# A nanobody against a yeast ADF-H domain, mutation by mutation

The nanobody covers a surface with two neighboring parts on its target, an ADF-H domain-containing protein from Saccharomycetales. One part is helical and largely hydrophobic, with a glutamate near one end. The other is formed by strands and a loop near the N-terminus, and it presents a tyrosine ring. All structures and binding effects here are predictions from evaluating computer-built interfaces, and none is measured.

Target sequence: MEALIYHIDTSSYEIKAETDVITSLEDLVDEVPDSSPRFILLSYPITLQDGRKSSPLVLVYFRPQTSTQEGKMLYAGAVELFRNKAGVSKVLDIDEEEELLDIPDLLQH

Starting nanobody: QLQLVESGGGLVQAGGSMRLSCAASRNVADMLVGWHRQAPGKQRELVAKIFDGSTDYADSVKGRFTISRDNTKNTVYLQMNSLKVEDTAVYYCAAVEFALLVVYWGQGTQVTVSS

This is the structural model for those sequences.
């Protein structure tokens, strides 16, 4: 798997990629902040019920419940712009960091 | 469109006070409005922001600077007290319209703090 975290820079209000490509869900849990939203572009290999292999690119919209109202509004305002620019149609809404470990199951359904 | 015009900058002695104004061409009460600054050779940094009654400040200005707004004049203020030479910068007003994350910037006003 490969994931790249994006944040909204509060100095410019631009969406910026973080530098590290993340290769496990456990590392992703460790890298996300406790109280601020993030956009995460994730390619995760799955095996479909018919045996075919796929690695769909998805947007993980990470929005912890402890985020400020401002943070929630900034990312909510930007999510469609980001999704269109990244060329991604599927969005997973995640509001707790431990729920990131459930992504393989969410992608099967 | 939204236009933002900063005013109130100038020369001030260290320890002094100054108030910046950001006049908006329309109501910004439901936007995130902030003051940013850029010193020579440095990156632009957030100084203070206001949204929905909540304010926040950079650590370097806490207790010295106050952001406020007057919705009857569509104006946001930055009150700067106990000014230091390190506060010398161009100060920019920004307003963020959350739909599609549209950001409007003013042209900036120079603040120079002399020792």
């Amino acid at each position: 798997m490969e994931a790249l975290i994006y944040h909204i820079d509060t100095s410019s209000y631009e969406i910026k990629a973080e530098t590290d490509v993340i290769t496990s869900l456990e590392d992703l849990v460790d890298e996300v902040p406790d109280s601020s939203p993030r956009f995460i572009l994730l390619s995760y290999p799955i095996t479909l019920q018919d045996g075919r292999k796929s690695s769909p690119l998805v947007l993980v919209y990470f929005r912890p419940q402890t985020s400020t109202q401002e943070g929630k509004m900034l990312y909510a305002g930007a999510v469609e712009l980001f999704r269109n620019k990244a060329g991604v149609s599927k969005v997973l809404d995640i509001d707790e960091e431990e729920e990131l470990l459930d992504i393989p199951d969410l992608l099967q359904h | 469109q939204l236009q933002l015009v900063e005013s109130g900058g100038g020369l001030v002695q260290a320890g002094g006070s100054m108030r910046l104004s950001c006049a908006a061409s329309r109501n910004v009460a439901d936007m995130l409005v902030g003051w940013h600054r850029q010193a020579p050779g440095k990156q632009r940094e957030l100084v203070a922001k206001i949204f929905d009654g909540s304010t926040d400040y950079a650590d370097s200005v806490k207790g010295r600077f106050t952001i406020s707004r007057d919705n009857t004049k569509n104006t946001v203020y930055l009150q700067m007290n106990s000014l230091k030479v390190e506060d010398t910068a161009v100060y920019y007003c920004a307003a963020v319209e959350f739909a599609l994350l549209v950001v409007y910037w003013g042209q900036g006003t120079q603040v120079t703090v002399s020792s």

Residues are numbered sequentially along each chain, without an antibody numbering scheme.

On the helical side, binder K49 forms a salt bridge with target E70. Binder F51 lies against target Q69, E70 and M73, and binder F98 against target M73 and L74. On the strand side, binder L32, H36, V96 and V103 gather around target Y13. Binder L101 spans the two parts, touching target I8 and A78.

Each trial mutates the current lead, meaning the best design so far, and is compared with it. Mutations always refer to the binder.

## Trial 1: L32I/V103L

With L32I in CDR1 and V103L in CDR3, the design is more likely to bind, by the model. I32 keeps leucine's contacts with target Y13 and E70 and adds target L74. L103 rests on Y13 as valine did, while binder H36 loses touch with that ring. Isoleucine branches closer to the backbone, which may suit the surface beside L74, but neither mutation is tested alone here. Both are carried forward.

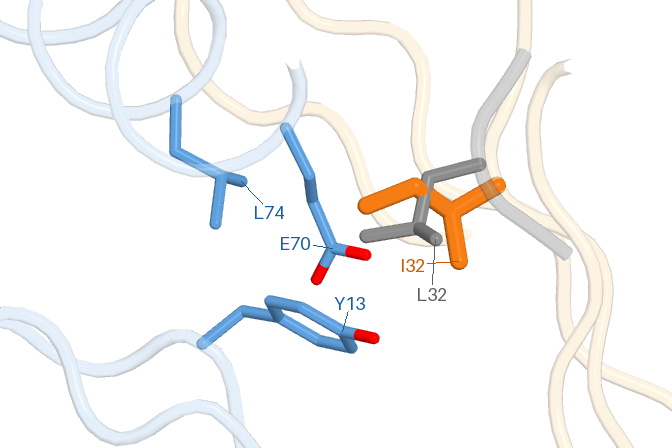
L32I beside target Y13, E70 and L74, with the old side chain in gray, the new one in orange and target residues in blue. Each close-up shows one of several predicted models, with close polar atoms joined by dashes; the text counts only contacts that most of the models share.

## Trial 2: L101Q/L103E

The CDR3 pair L101Q/L103E makes predicted binding far less likely. In the current lead, binder L101 touches target I8, L74 and A78, and binder L103 touches target Y13. The variant has no reliable placement on the target. Glutamine and glutamate are costly to take out of water, so they are probably poor substitutes on these mostly nonpolar surfaces.

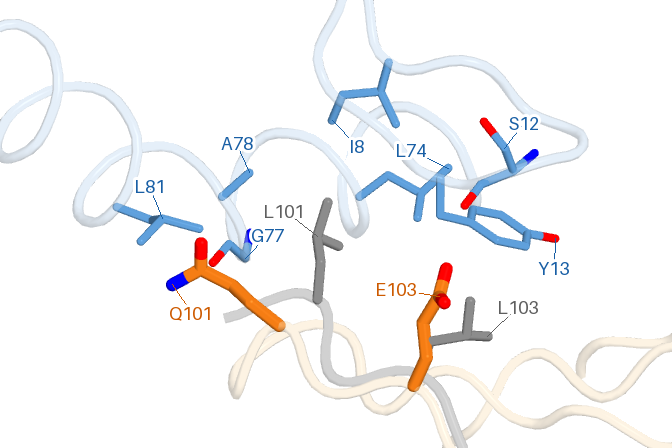
L101Q/L103E laid onto the earlier design's pose, near target I8, Y13, L74 and A78.

## Trial 3: F98I/A99S

The model rates F98I/A99S, also in CDR3, much less likely to bind. Binder F98 normally covers target M73 and L74, whereas binder A99 only grazes target G77. No convincing complex emerges after the change. Losing the broad ring seems the likelier cause, given how little A99 touches, though the serine could contribute.

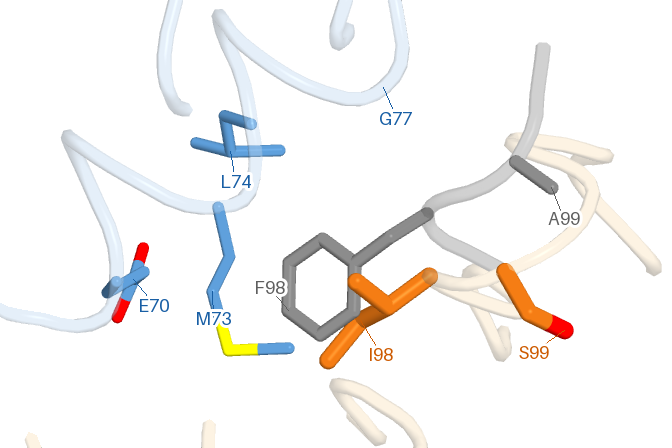
F98I/A99S superimposed on the earlier pose, with target E70, M73, L74 and G77.

## Trial 4: V96P/F98Y

Combining V96P and F98Y in CDR3 sharply lowers the modelled likelihood of binding. The current lead sets V96 against target Y13 and F98 against target M73 and L74, but the variant's position is too uncertain to assign contacts. Proline could distort the base of the loop by restricting its backbone, and tyrosine brings a hydroxyl to a hydrophobic contact. Either could be responsible.

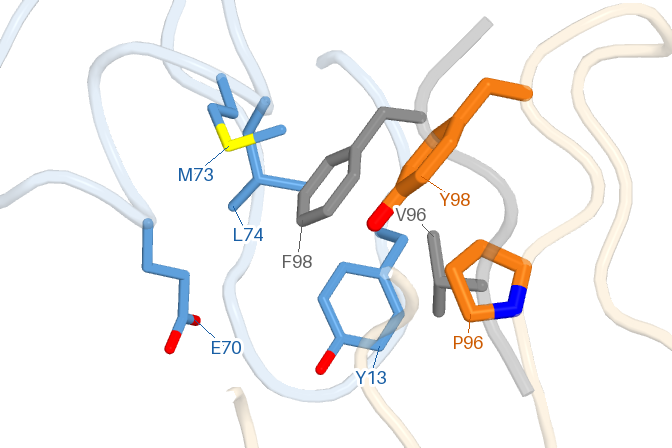
V96P/F98Y placed on the earlier pose beside target Y13, E70, M73 and L74.

## Trial 5: K49H/F98V

K49H in CDR2 with F98V in CDR3 is far less likely to bind, by the model. No dependable pose remains to support the salt bridge to target E70 or the packing on target M73 and L74. Histidine is shorter than lysine and mostly uncharged at neutral pH, and valine offers much less surface than phenylalanine, so both interactions plausibly suffer.

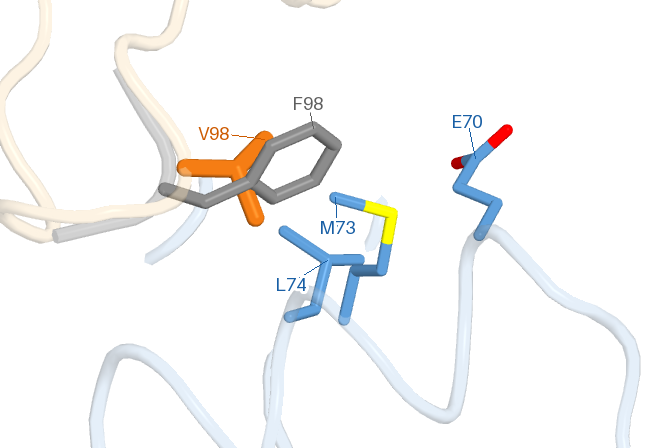
F98V overlaid on the earlier pose, with target E70, M73 and L74.

## Trial 6: F51K/L100T

Binding is predicted to be much less likely with F51K in CDR2 and L100T in CDR3. Beforehand, binder F51 lies across target Q69, E70 and M73, and binder L100 makes a backbone-to-backbone hydrogen bond with target G77. Afterward, the model cannot settle on a complex. Threonine retains the backbone groups for that bond, so suspicion falls more on exchanging a flat ring for a flexible, charged chain.

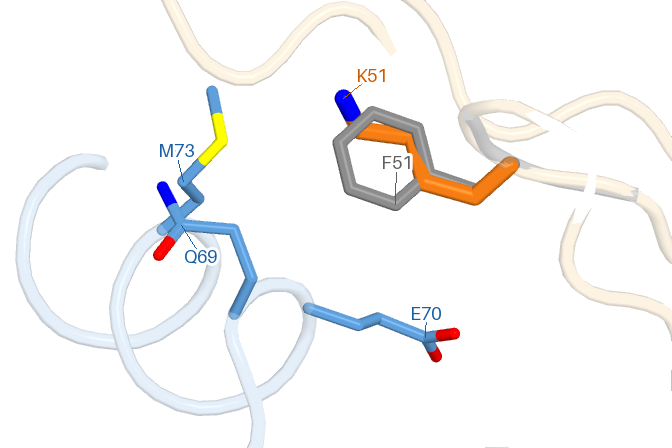
F51K laid onto the earlier pose next to target Q69, E70 and M73.

## Trial 7: F51L

On its own, F51L in CDR2 leaves the design far less likely to bind in the model. The ring that met target Q69, E70 and M73 is gone, and the leucine variant finds no trustworthy placement. This single mutation shows that hydrophobic character is not enough for the model at this position. Phenylalanine's size or flat shape probably matters too.

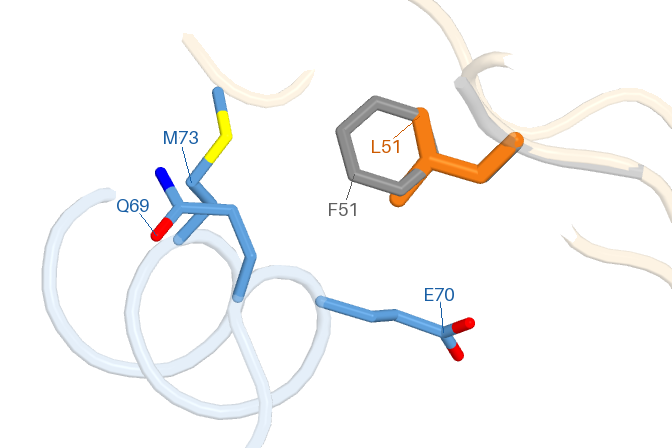
F51L superimposed on the earlier pose, with target Q69, E70 and M73.

## Trial 8: K49V/F98Y

Pairing K49V in CDR2 with F98Y in CDR3 brings a large drop in the predicted chance of binding. Valine cannot replace lysine's salt bridge to target E70, and tyrosine adds polarity to the ring that meets target M73 and L74. The new contacts cannot be read, because the pose is unreliable. As in trial 4, F98Y has a potentially disruptive partner, so its own effect is unresolved.

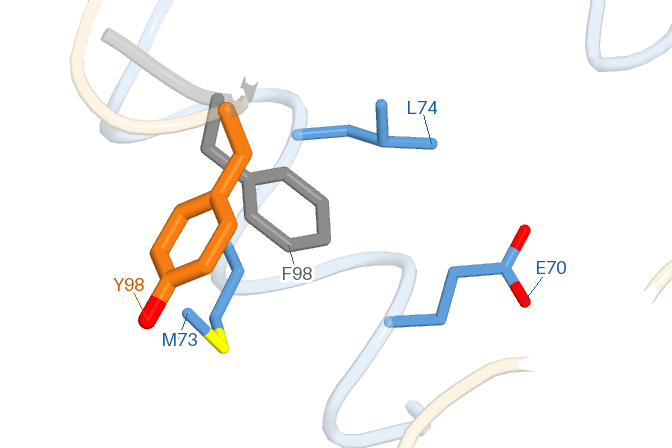
F98Y set on the earlier pose beside target E70, M73 and L74.

## Trial 9: F51M/L103R

By the model, F51M in CDR2 plus L103R in CDR3 is much less likely to bind. The current lead uses F51 against target Q69, E70 and M73, and L103 against target Y13; the variant yields no clear binding mode. Methionine lacks the ring's rigid face, while arginine puts a long, charged chain in a hydrophobic residue's place. Both may carry a cost.

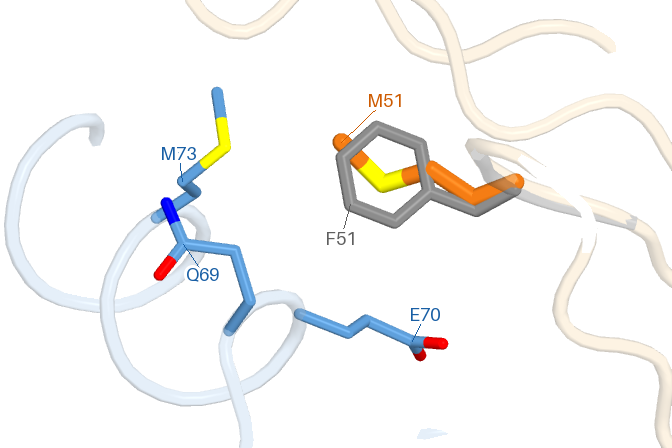
F51M overlaid on the earlier pose, near target Q69, E70 and M73.

## Trial 10: V96F/A99K

The CDR3 mutations V96F/A99K make binding far less likely, according to the model. Binder V96 had rested on target Y13, with binder A99 just brushing target G77. Both replacements are considerably larger, and the variant cannot be positioned with confidence. Crowding or the added charge might be the cause, but no reliable contacts distinguish these explanations.

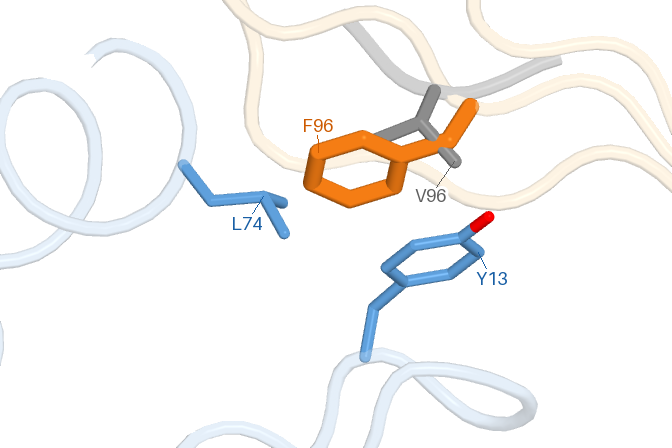
V96F with target Y13 and L74.

## Trial 11: F51I/F98V

With F51I in CDR2 and F98V in CDR3, the design is predicted to be less likely to bind. I51 keeps target E70 and M73 but loses Q69, and V98 keeps target L74 while trading M73 for G77. Binder L101 moves off target L74 and reaches target I15 and L81. Binder I32 loses target E70, and the backbone bond from binder L100 to target G77 disappears.

The interface seems to rearrange around the smaller side chains without fully compensating. The contacts do not explain why this pair costs less than F51L alone.

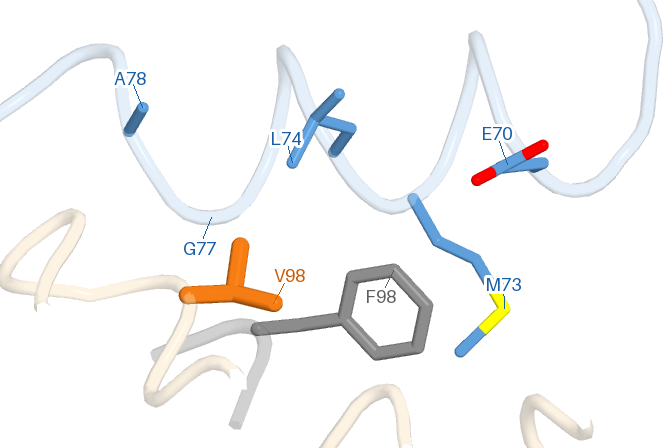
F98V among target E70, M73, L74, G77 and A78.

## Trial 12: F98T

The single CDR3 mutation F98T is far less likely to bind, by the model. A small, polar side chain replaces the ring that covered target M73 and L74, and no credible complex results. Here the effect belongs to position 98 alone, supporting the inference that this patch favors a large nonpolar partner.

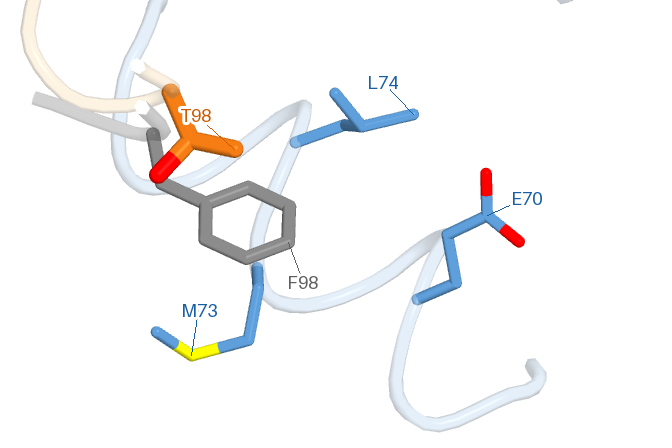
F98T laid onto the earlier pose, with target E70, M73 and L74.

## Trial 13: D52E/L101Y

D52E in CDR2 with L101Y in CDR3 raises the predicted likelihood of binding. Y101 retains leucine's contacts with target I8, L74 and A78, adds target G77 and L81, and hydrogen-bonds to the backbone of target Y13. E52 skims target Q69, where aspartate had no consistent contact. The backbone bond between binder L100 and target G77 is lost.

Tyrosine plausibly suits this site because its ring spreads over nonpolar surface while its hydroxyl can reach a polar partner. The mutations arrive together, however, and both enter the current lead.

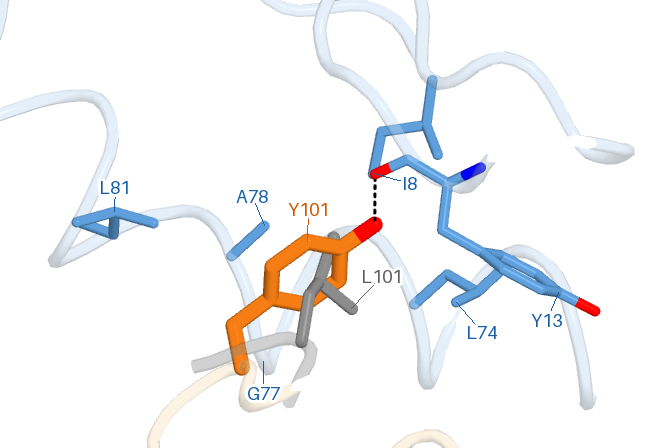
L101Y with target I8, Y13, L74, G77, A78 and L81.

## Trial 14: F51V/Y101R

The model finds F51V in CDR2 with Y101R in CDR3 much less likely to bind. In the current lead, F51 meets target Q69 and E70, while Y101 links target I8 and the Y13 backbone to the helical surface. The variant has no well-defined pose. Valine probably covers too little, and arginine, although able to donate hydrogen bonds, brings charge to a largely hydrophobic site.

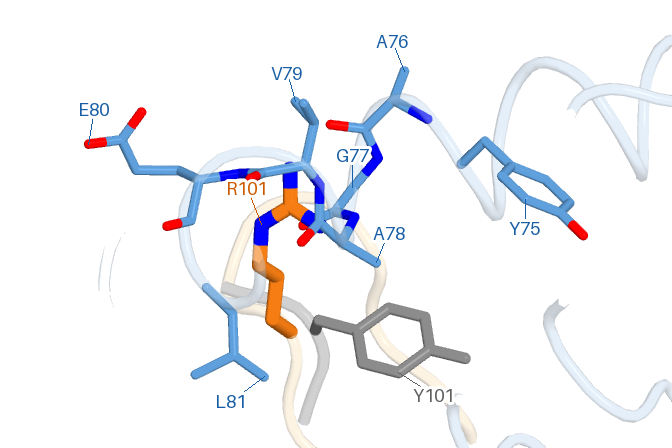
Y101R superimposed on the earlier pose, with target residues Y75 through L81.

## Trial 15: I32L/E52D

Restoring the starting residues in CDR1 and CDR2 with I32L/E52D leaves the design about as likely to bind, by the model. L32 touches target Y13, E70 and L74 just as I32 does, and D52 gives up the faint contact with target Q69. Binder H36 gains target S11 and Y13, binder K49 packs against target E70, and binder L46 leaves S11.

The tie suggests that Y101, which is still present, matters more than E52 in trial 13. The current lead keeps I32 and E52.

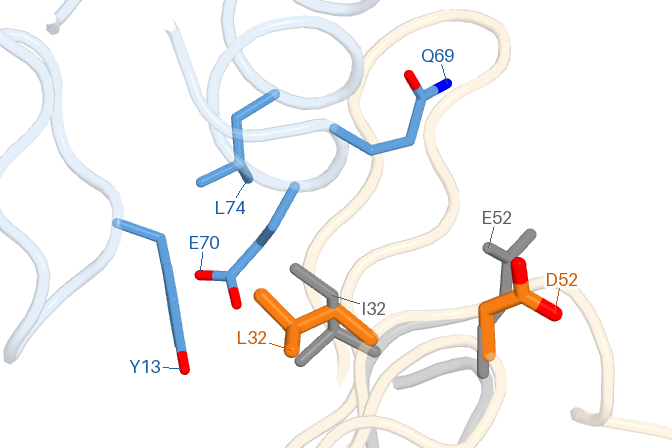
I32L/E52D beside target Y13, Q69, E70 and L74.

## Trial 16: I32Y/F98Y

Introducing I32Y in CDR1 and F98Y in CDR3 makes modelled binding far less likely. Binder I32 had fitted among target Y13, E70 and L74, and binder F98 against target M73 and L74. With both tyrosines, the placement becomes uncertain. A ring may be too bulky at position 32, or the hydroxyl at 98 may lack a partner.

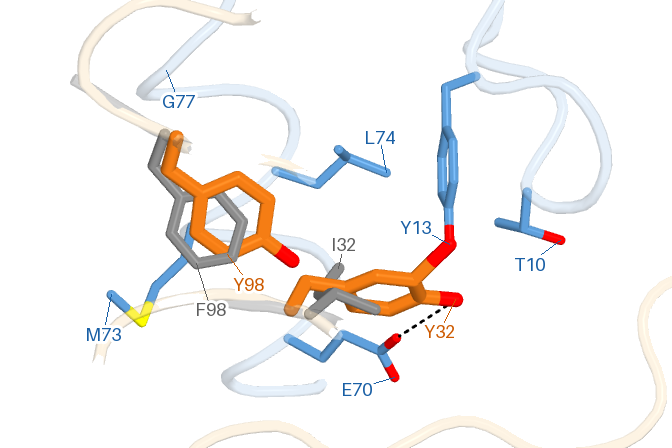
I32Y/F98Y placed on the earlier pose, near target Y13, E70, M73 and L74.

## Trial 17: L103V

L103V, which returns this CDR3 position to its starting residue, is more likely to bind in the model. Leucine was only glancing off target S12 and Y13, whereas valine sits against Y13. In the binder's framework, H36 gains target S11 as L46 loses it, and W105 reaches target S12. Binder K49 adds packing on target E70, while binder I32 leaves Y13.

The shorter side chain may let the framework settle against the target loop. Since the opposite mutation was part of the favorable pair in trial 1, the preference may depend on the surrounding residues. V103 is carried forward.

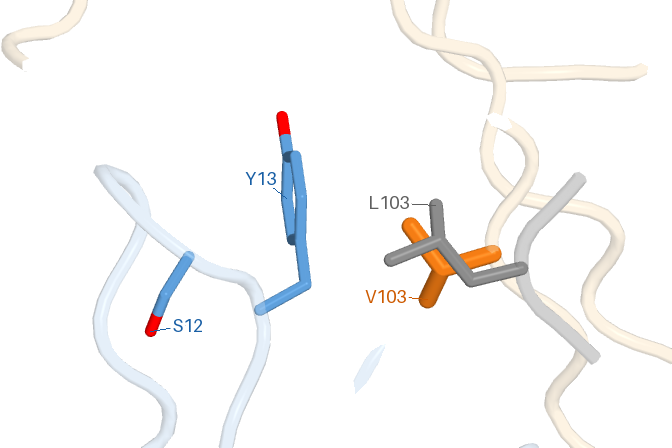
L103V with target S12 and Y13.

## Trial 18: F51T

With F51T in CDR2, the predicted chance of binding falls steeply. Threonine still touches target E70 but no longer reaches target Q69 or M73. Binder K49 also loses its packing against E70, although binder H36 gains target Y13. The result fits the idea that phenylalanine's breadth lets it cover this end of the helical surface.

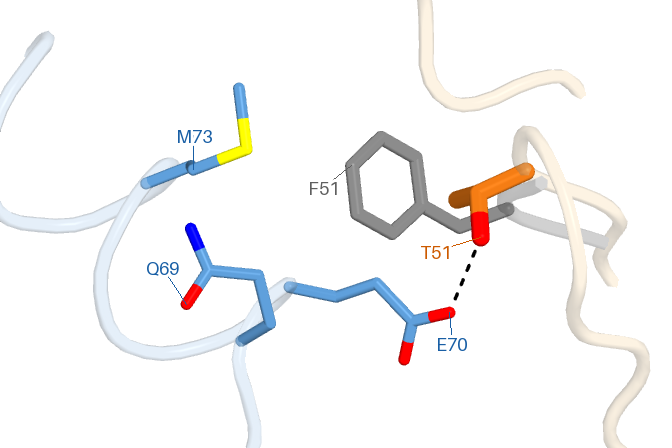
F51T next to target Q69, E70 and M73.

## Trial 19: V96F/V103P

The CDR3 pair V96F/V103P is less likely to bind, by the model. F96 keeps target Y13 and adds target L74, but P103 loses Y13 and makes no lasting contact. Binder I32 and L46 regain target Y13 and S11, respectively, and binder K49 trades packing on target E70 for a hydrogen bond to the target T10 backbone. Binder H36 and W105 come away from target S11 and S12.

Phenylalanine can evidently be accommodated at position 96 in this variant. Its bulk or proline's backbone constraint may nevertheless shift the binder into a poorer fit.

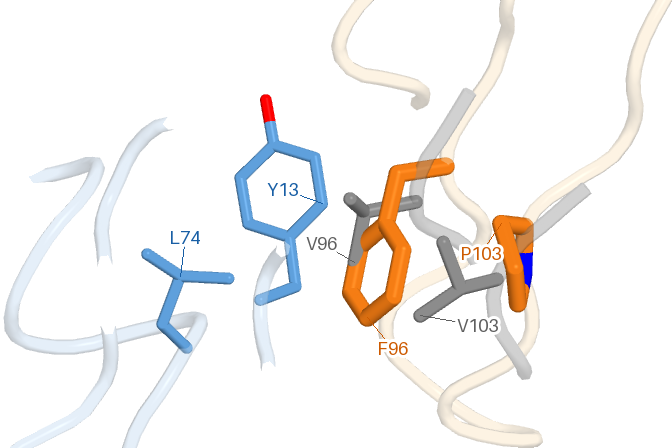
V96F/V103P with target Y13 and L74.

## The resulting design

The best design overall is the lead from trial 17. It differs from the start by L32I/D52E/L101Y and is predicted to be far more likely to bind, with a confidently modelled interface.

Final sequence: QLQLVESGGGLVQAGGSMRLSCAASRNVADMIVGWHRQAPGKQRELVAKIFEGSTDYADSVKGRFTISRDNTKNTVYLQMNSLKVEDTAVYYCAAVEFALYVVYWGQGTQVTVSS

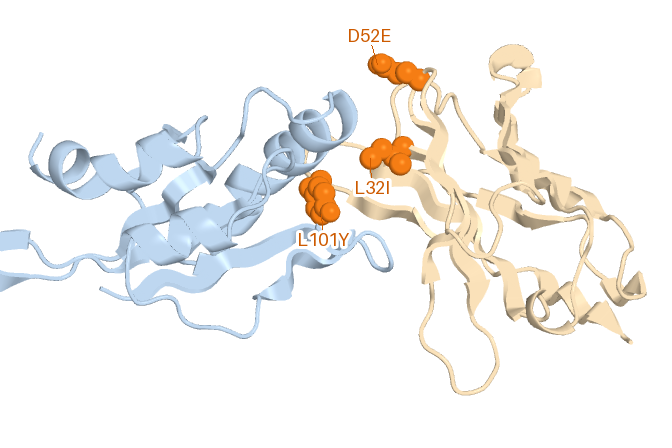
The whole final complex, with the target in pale blue, the binder in pale orange and the side chains that differ from the start as orange spheres.

## What this target wants from a binder

The predictions favor aromatic side chains along the helical surface. Binder F51 covers target Q69, E70 and M73, and binder F98 covers target M73 and L74. These have the firmest support, since single mutations at either position sharply reduce predicted binding. At binder position 101, tyrosine appears to suit the site by packing between target I8 and the helical surface while bonding to the Y13 backbone, though it is never tested alone.

Near target Y13, the model favors compact hydrophobic residues: valine at binder positions 96 and 103, and isoleucine or leucine at 32. Binder K49 supplies the positive charge for target E70, and framework H36 and W105 meet target S11 and S12. Binder position 52 seems to accept either aspartate or glutamate.

The predictions argue most clearly against shrinking F51 or F98. Evidence from paired mutations also counsels against removing K49, putting tyrosine at 32 or 98, placing charged or strongly polar side chains at 101 or 103, and introducing proline at 96 or 103.